Client: The target is the RNA-binding protein KhpA from Eubacteriales: MSTDISELQELLLFLCRSLVLDTEAVQVKIDEQGNTVAMKVTCSPDDMGRLIGRGGRRAQAIRVLMKAKASQVDRRVVIDFVD

The starting antibody Fv, with heavy (HC) and light (LC) chains each numbered sequentially, is: VH: EVKLVESGGGLGQPGGSLRLSCATSGFDISDVELNWARQPPGKALEWLGFIFSSILGSTTEYSASVKGRFTISRDNSQGILYLQMNTLRAEDSATYYCARDDITDPMYWGQGTSVTVSS VL: DVLMTQTPLSLPVSLGDQASISCRFSQSLSNRSLIYLLEWYLQKSGQSPKLLIYKASKLASGVPDRFSGSGSGTDFTLKISRVEAEDLGVYYCFQAFLLPDTFGGGTKLEIK

This is the structural model for those sequences.
Amino acid sequence: MSTDISELQELLLFLCRSLVLDTEAVQVKIDEQGNTVAMKVTCSPDDMGRLIGRGGRRAQAIRVLMKAKASQVDRRVVIDFVD
Amino acid sequence: EVKLVESGGGLGQPGGSLRLSCATSGFDISDVELNWARQPPGKALEWLGFIFSSILGSTTEYSASVKGRFTISRDNSQGILYLQMNTLRAEDSATYYCARDDITDPMYWGQGTSVTVSS
Amino acid sequence: DVLMTQTPLSLPVSLGDQASISCRFSQSLSNRSLIYLLEWYLQKSGQSPKLLIYKASKLASGVPDRFSGSGSGTDFTLKISRVEAEDLGVYYCFQAFLLPDTFGGGTKLEIK
Repeated sequence: MSTDISELQELLLFLCRSLVLDTEAVQVKIDEQGNTVAMKVTCSPDDMGRLIGRGGRRAQAIRVLMKAKASQVDRRVVIDFVD
Repeated sequence: EVKLVESGGGLGQPGGSLRLSCATSGFDISDVELNWARQPPGKALEWLGFIFSSILGSTTEYSASVKGRFTISRDNSQGILYLQMNTLRAEDSATYYCARDDITDPMYWGQGTSVTVSS
Repeated sequence: DVLMTQTPLSLPVSLGDQASISCRFSQSLSNRSLIYLLEWYLQKSGQSPKLLIYKASKLASGVPDRFSGSGSGTDFTLKISRVEAEDLGVYYCFQAFLLPDTFGGGTKLEIK
């Protein structure tokens, strides 16, 4: 796994683990598709609401932060919260 | 115990400013989304805006009725949420509430502070 | 923006009656992980709002089981099986499904 993809994964794990109760259940799967890094987040079922937030506002804030980081390393990201 | 107490309400003048405070205890103010809402006398509740947790960048969102005039901020070390109200109008007269958003649990509301903007 | 219509605006009852209050939305709120963003509040005169129902159907702590919430999609209902004097006041539905967050116009539950 390249250094830039590892940094993206670490940031997404950090953000998600900061918002959930069961930090050990958070996983991020990476699928690199050219310049796009597809990232799938799973967590305990009781925590998914904490990641998504009211009106999806937490999920959107996470995507904005991840897009800003990805731009710094010349990547595109797509974040999917899988329930 | 989670507690939110609004203060700083009172009489304002059109075009003037007021700053409301929401003192919090029982939780880390930086870890949650915090909201302001209001209720004019005899009218329905109106959501005004919120501030994200610090981990999510502390960014803010506002309703169209106050965007550009009101600013939400917080002091994480003191545990205080603020509403800076500029360019006051008569229609800003209301009871103002702060609320903690606990996404999987019910929201916690303060008791309110009254603002009257003289015409 | 989501258009929401809360009905009725006034609901006169006798104590012991069943009461039913409706919220209807211009867009579906049952889409996936967002259905839990529908809430019901009671506001008594001179008091802050008190949460009754969250996630459309779950009772908040300390709320009597004579209250129930139901619905999906565009239509949501709050029911009170037997109205008591402490239930009088103004009821609001609230959605945080789409920005901006929105309260309904309110339903005043009052004695005939």

Consultant: None of these binders has been made or tested; all structures and binding effects are predictions.

Client: My colleague thinks the mutant with HC E33H and HC F50Y binds more poorly than the starting design. Is that true?

Consultant: Yes, it is predicted to bind more weakly, so the start remains the parent sequence. HC E33 forms a salt bridge with target R58, and HC F50 lies against target R57. The mutant cannot be placed reliably. Losing the negative charge is a plausible cause, though the added hydroxyl may contribute.

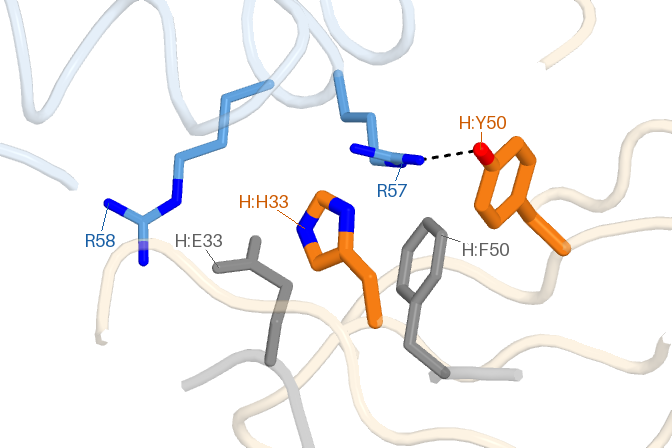
HC E33H and HC F50Y with target R57 and R58, showing old side chains in gray, new ones in orange and target residues in blue. The close-ups each come from a single predicted structure, whose polar contacts are dashed; the text goes by what most predictions agree on, which may be fewer bonds.

Client: What do HC D101Y, HC I103L and LC L34D do to affinity?

Consultant: They lower predicted affinity and are dropped. HC D101 pairs with target R54 and R57, HC I103 touches target G53 and R58, and LC L34 has no stable contact. No dependable binding geometry emerges for the mutant. I suspect the loss of the aspartate, since tyrosine cannot balance those arginines' charge.

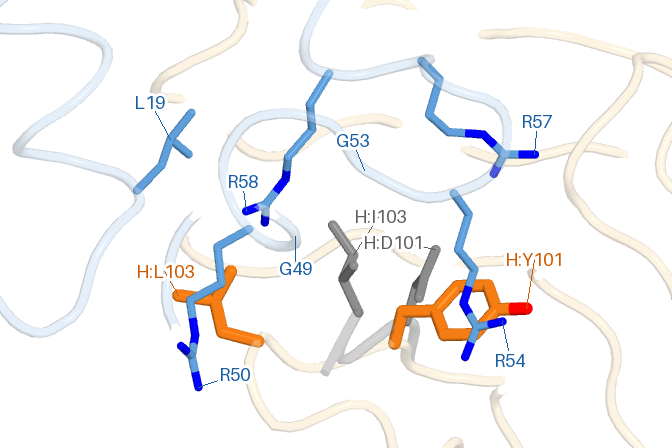
HC I103L and HC D101Y, superimposed on the parent's pose, with target residues including G53, R54, R57 and R58.

Client: How does the mutant with HC F52L, LC S33Q and LC A96L stack up against the parent sequence?

Consultant: Ahead of it in predicted binding, so all three swaps carry forward. HC L52 keeps the contact with target R57 but gives up R58 and A61. LC Q33 loses serine's faint touch on target I52. LC L96, like alanine, rests against target R54 and forms a backbone hydrogen bond with target G55, while LC L37 loses contact with R54. The larger side chain at LC 96 may fit better, but the contacts alone don't explain the gain.

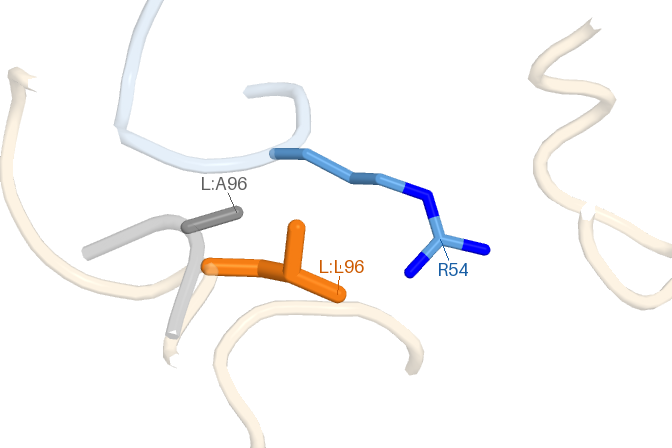
LC A96L with target R54.

Client: My colleague expects LC R32L with LC L96F to weaken binding. What is your opinion?

Consultant: The prediction agrees, and the parent sequence stays. Neither residue at LC 32 holds onto the target, and LC F96 keeps leucine's contacts with target R54 and G55. The rigid ring might fit less comfortably, but no lost contact accounts for the decline.

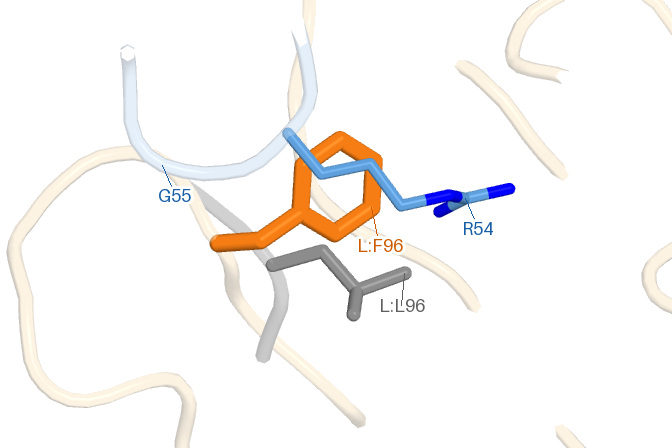
LC L96F with target R54 and G55.

Client: What happens to affinity with HC E33K and LC L98F?

Consultant: It is predicted to fall sharply, so neither swap is kept. In the parent sequence, HC E33 forms salt bridges with target R57 and R58, while LC L98 has no lasting contact. The mutant's placement is uncertain. Lysine would put a positive charge beside those arginines, making repulsion the likeliest explanation.

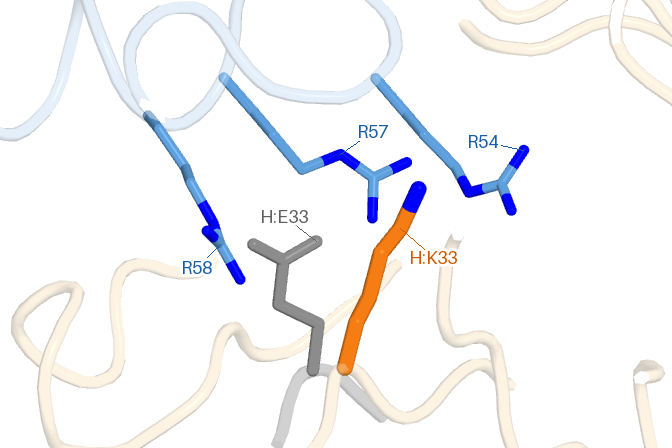
HC E33K, superimposed on the parent's pose, with target R54, R57 and R58.

Client: Where does the mutant with LC I35N and LC Y36N stand against the parent sequence?

Consultant: Roughly level in predicted binding, and the parent sequence is retained. The asparagines give up LC I35's contact with target G49, along with LC Y36's contacts with target I52, G55 and G56 and its hydrogen bond to the G53 backbone. Meanwhile, LC Q33 gains a hydrogen bond to the backbone of target F81. Either that compensates or the lost contacts contribute little.

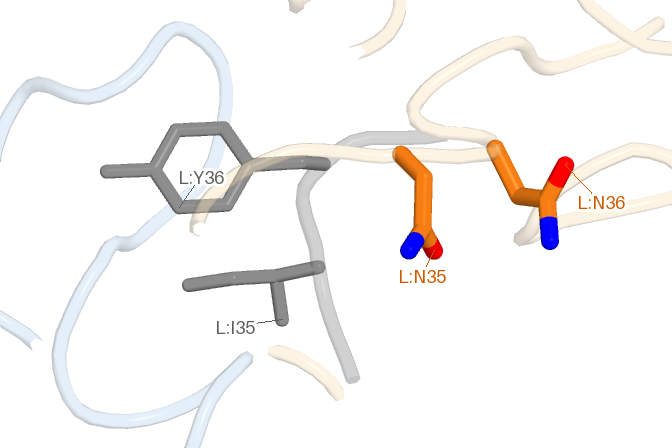
LC I35N and LC Y36N, with the parent superimposed on the mutant's pose.

Client: Is my colleague correct that the HC S54K mutant binds more poorly than the parent sequence?

Consultant: No, it is predicted to bind more strongly, and it becomes the parent sequence. Neither serine nor lysine at this CDR-H2 position touches the target consistently. The gain belongs to this lone swap, but the contacts offer no reason for it.

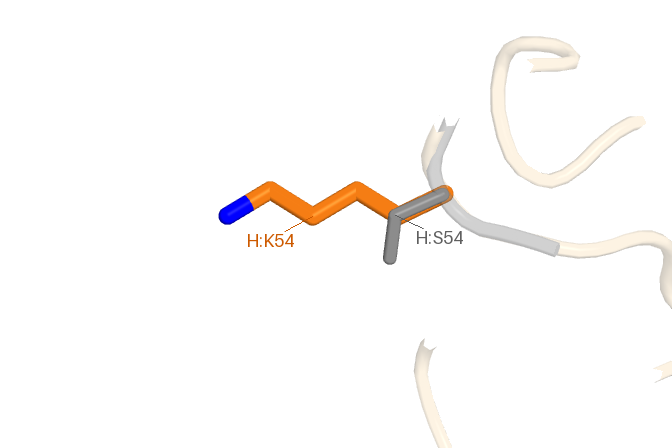
A close-up of HC S54K.

Client: What do HC T104W and LC Y36E do to affinity?

Consultant: They reduce it in the prediction, and both are set aside. Tryptophan at HC 104 lies against target R50 as threonine does, so its bulk reaches no new partner. Glutamate at LC 36 loses the contact that tyrosine now makes with target R54 and forms no salt bridge in exchange. Either swap could be responsible.

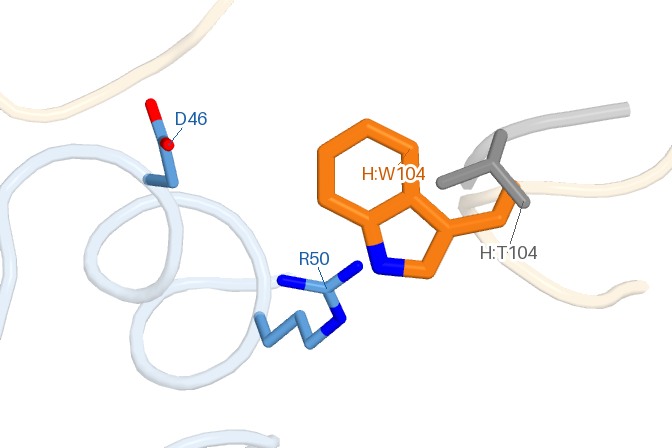
HC T104W with target D46 and R50.

Client: How does the mutant with HC L52F, LC Y36F and LC F97G compare with the parent sequence?

Consultant: It falls behind in modelled binding and is not kept. Phenylalanine at HC 52 keeps target R57 and regains A61, LC F36 loses target R54, and LC 97 only grazes target G55 either way. Elsewhere, HC I103 meets target G53 and LC R32 pairs with target D80. These added contacts leave the decline unexplained, although glycine could loosen CDR-L3.

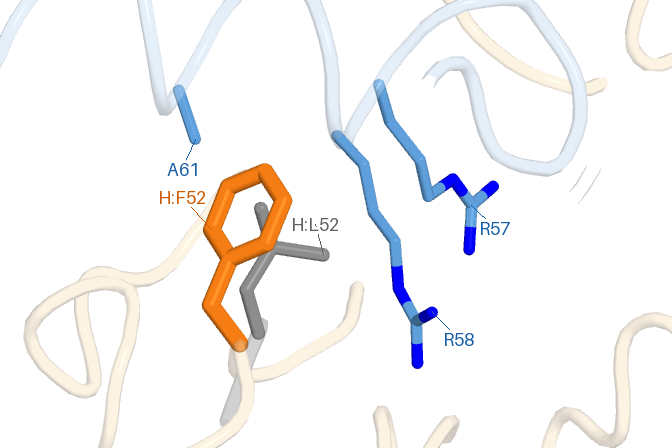
HC L52F with target R57, R58 and A61.

Client: My colleague believes HC L56Q weakens binding. Do you agree?

Consultant: Yes, the predicted loss is large, so leucine stays. HC L56 nestles against target L19, R58 and A61, a largely nonpolar patch on the helices. With glutamine, no trustworthy arrangement of the complex emerges. A polar amide probably pays to shed water there without finding good hydrogen-bond partners.

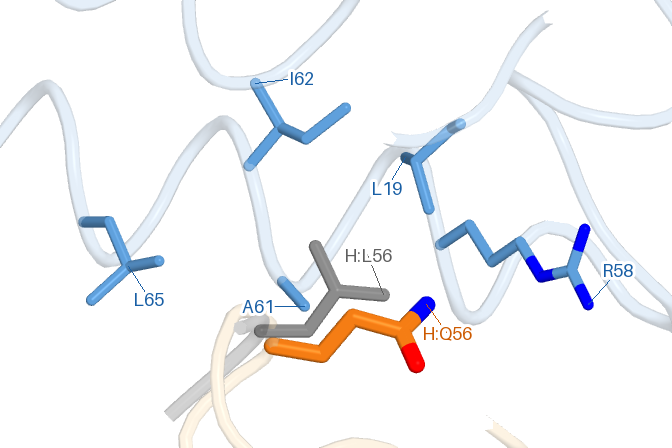
HC L56Q with target L19, R58, A61, I62 and L65.

Client: What is the effect of LC R32V and LC D101N on affinity?

Consultant: Computed affinity goes down, and the parent sequence stands. LC D101's salt bridge with target R57 becomes a hydrogen bond from neutral asparagine, and LC V32 loses arginine's marginal contact with target D83. HC E33 gains a salt bridge with target R57, while HC L56 loses target A61. Asparagine has nearly aspartate's shape, which suggests that charge matters, though that swap is not isolated.

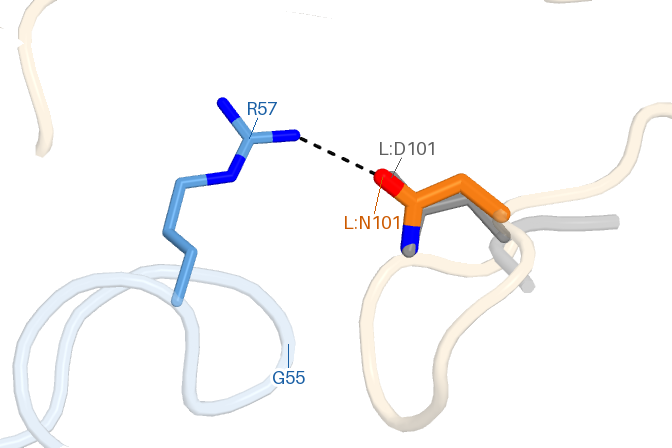
LC D101N with target G55 and R57.

Client: How does LC L96E measure up against the parent sequence?

Consultant: Behind it in predicted binding, so leucine is retained. Glutamate preserves the contacts with target R54 and G55, adding a salt bridge to the former and another hydrogen bond to the latter's backbone. HC E33 also gains a salt bridge with target R57. Those additions don't explain a loss. Perhaps, with HC D101 and LC E39 already around target R54, another acid costs more in repulsion and burial than it returns.

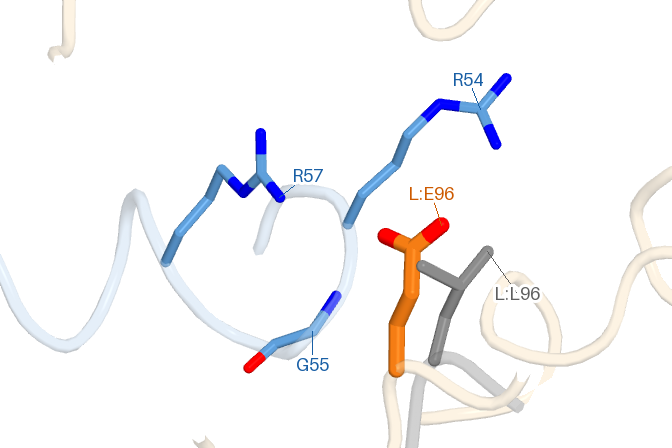
LC L96E with target R54, G55 and R57.

Client: Is it true, as my colleague suspects, that HC D101Q with HC D102G gives poorer binding?

Consultant: Yes, predicted binding is far poorer, and both are discarded. HC D101 forms salt bridges with target R54 and R57, and the HC D102 backbone hydrogen-bonds to that same R54. The mutant has no well-defined position on the target. Glutamine removes the charge pairing, and glycine may make CDR-H3 too flexible.

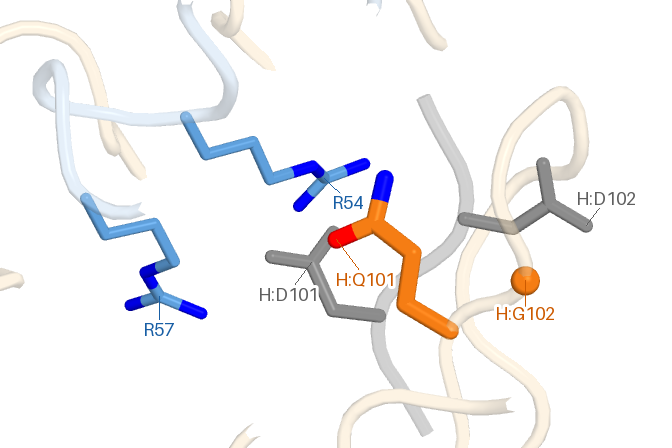
HC D101Q and HC D102G with target R54 and R57.

Client: What do HC P106A and LC L37W do to affinity?

Consultant: They raise predicted affinity, and both join the parent sequence. Where LC L37 has no stable contact, tryptophan reaches target R54, G55 and G56. HC 106 has no steady partner before or after. New hydrogen bonds link the HC D31 backbone to target R58 and LC Y41 to target R54, and HC I55 reaches target L19. In exchange, HC L52 eases away from target R57, and LC L96 loses its backbone bond to target G55. A broad ring plausibly suits the exposed backbone of this glycine-rich loop, though removing the proline may also help.

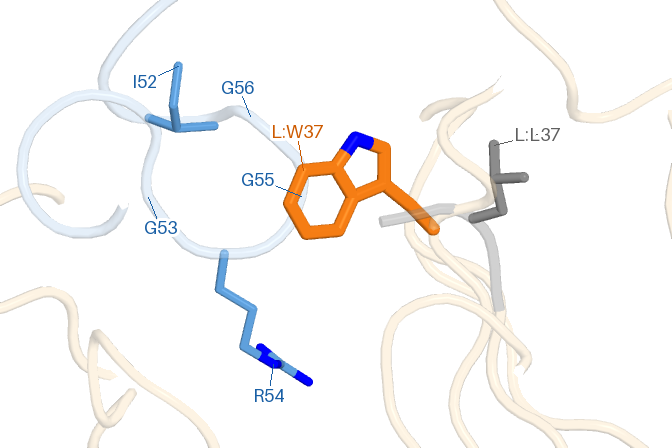
LC L37W with target I52, G53, R54, G55 and G56, the parent superimposed on the mutant's pose.

Client: How does the mutant with LC E39P and LC L96I stack up against the parent sequence?

Consultant: Far behind in predicted binding, so neither carries forward. Proline removes LC E39's salt bridge with target R54, while LC I96 still touches that arginine and restores the backbone bond to target G55. HC E33 and HC L52 gain target R57, and LC W37 gains target G53, but HC D31 loses target R58 and HC I55 loses target S18 and L19. Proline is my main suspect, since it removes a charge and may distort the strand.

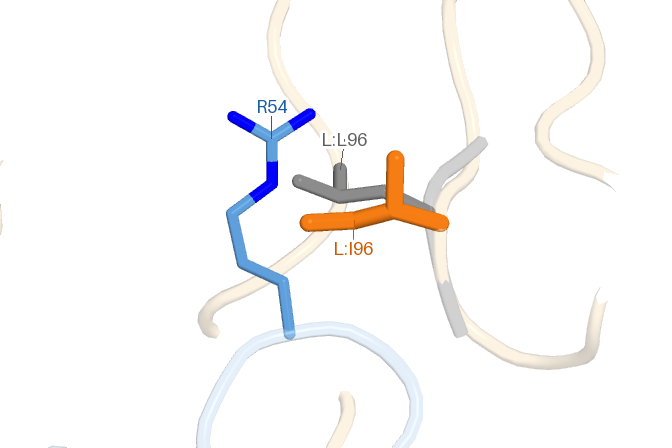
LC L96I with target R54, the parent superimposed on the mutant's pose.

Client: My colleague thinks the mutant with HC L52I and HC I103P binds more poorly. What is your view?

Consultant: No, it is predicted to bind more strongly, and both swaps are kept. HC I52 settles against target R57 and A61, which leucine only brushes. HC P103 keeps target R50 while giving up G49 and R58, and HC L56 gains target I62. Isoleucine's branching may fit the helix better, and proline may steady CDR-H3, but their contributions cannot be separated.

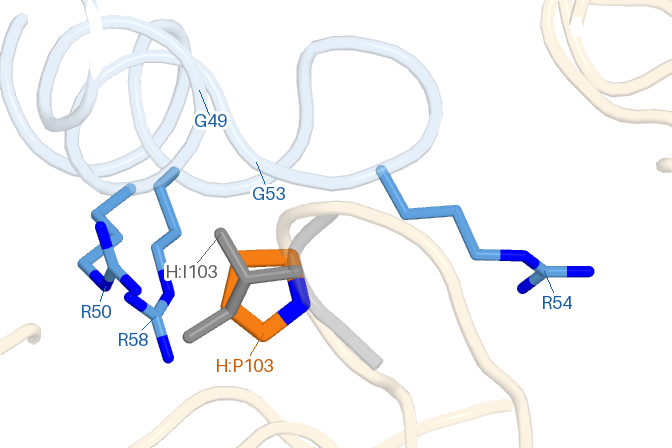
HC I103P with target G49, R50, G53, R54 and R58.

Client: Which design is best overall?

Consultant: That mutant, whose predicted binding is far better than the start's: VH: EVKLVESGGGLGQPGGSLRLSCATSGFDISDVELNWARQPPGKALEWLGFIISKILGSTTEYSASVKGRFTISRDNSQGILYLQMNTLRAEDSATYYCARDDPTDAMYWGQGTSVTVSS VL: DVLMTQTPLSLPVSLGDQASISCRFSQSLSNRQLIYWLEWYLQKSGQSPKLLIYKASKLASGVPDRFSGSGSGTDFTLKISRVEAEDLGVYYCFQLFLLPDTFGGGTKLEIK

It carries HC F52I, S54K, I103P and P106A, plus LC S33Q, L37W and A96L, and its interface is modelled with confidence.

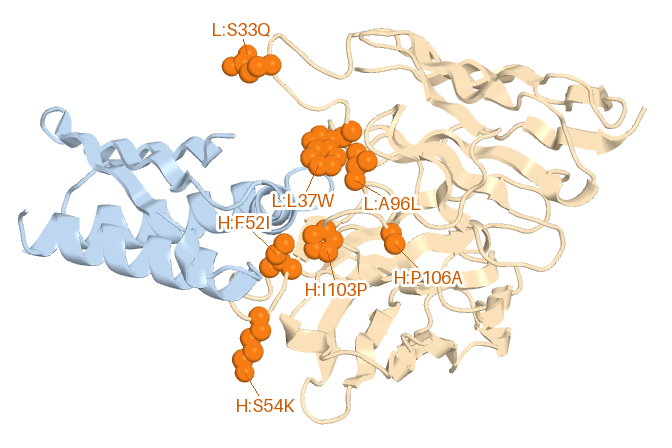
The final complex, with the target in pale blue, the binder in pale orange and side chains that differ from the start as orange spheres.

Client: What does this target want from a binder?

Consultant: The predictions favor well-placed acids facing its arginines: HC E33 for target R58, HC D101 for target R54 and R57, LC E39 for target R54, and LC D101 for target R57. Hydrogen bonds from HC N35, LC Y41 and the HC D31 backbone support this network, with HC F50 and HC M107 alongside.

They also favor nonpolar side chains against the target's helices, most clearly leucine at HC 56, accompanied by isoleucines at HC 52 and 55. Tryptophan at LC 37 and leucine at LC 96 cover the loop around target R54 and G55, while the compact HC P103 and T104 meet target R50. Several of these arrive with other swaps, so their individual value is inferred. Lysine at HC 54 helps without an evident contact.

The predictions argue against neutralizing or reversing those acids, making HC 56 polar, or adding another acid at LC 96, where even a new salt bridge comes with weaker expected binding.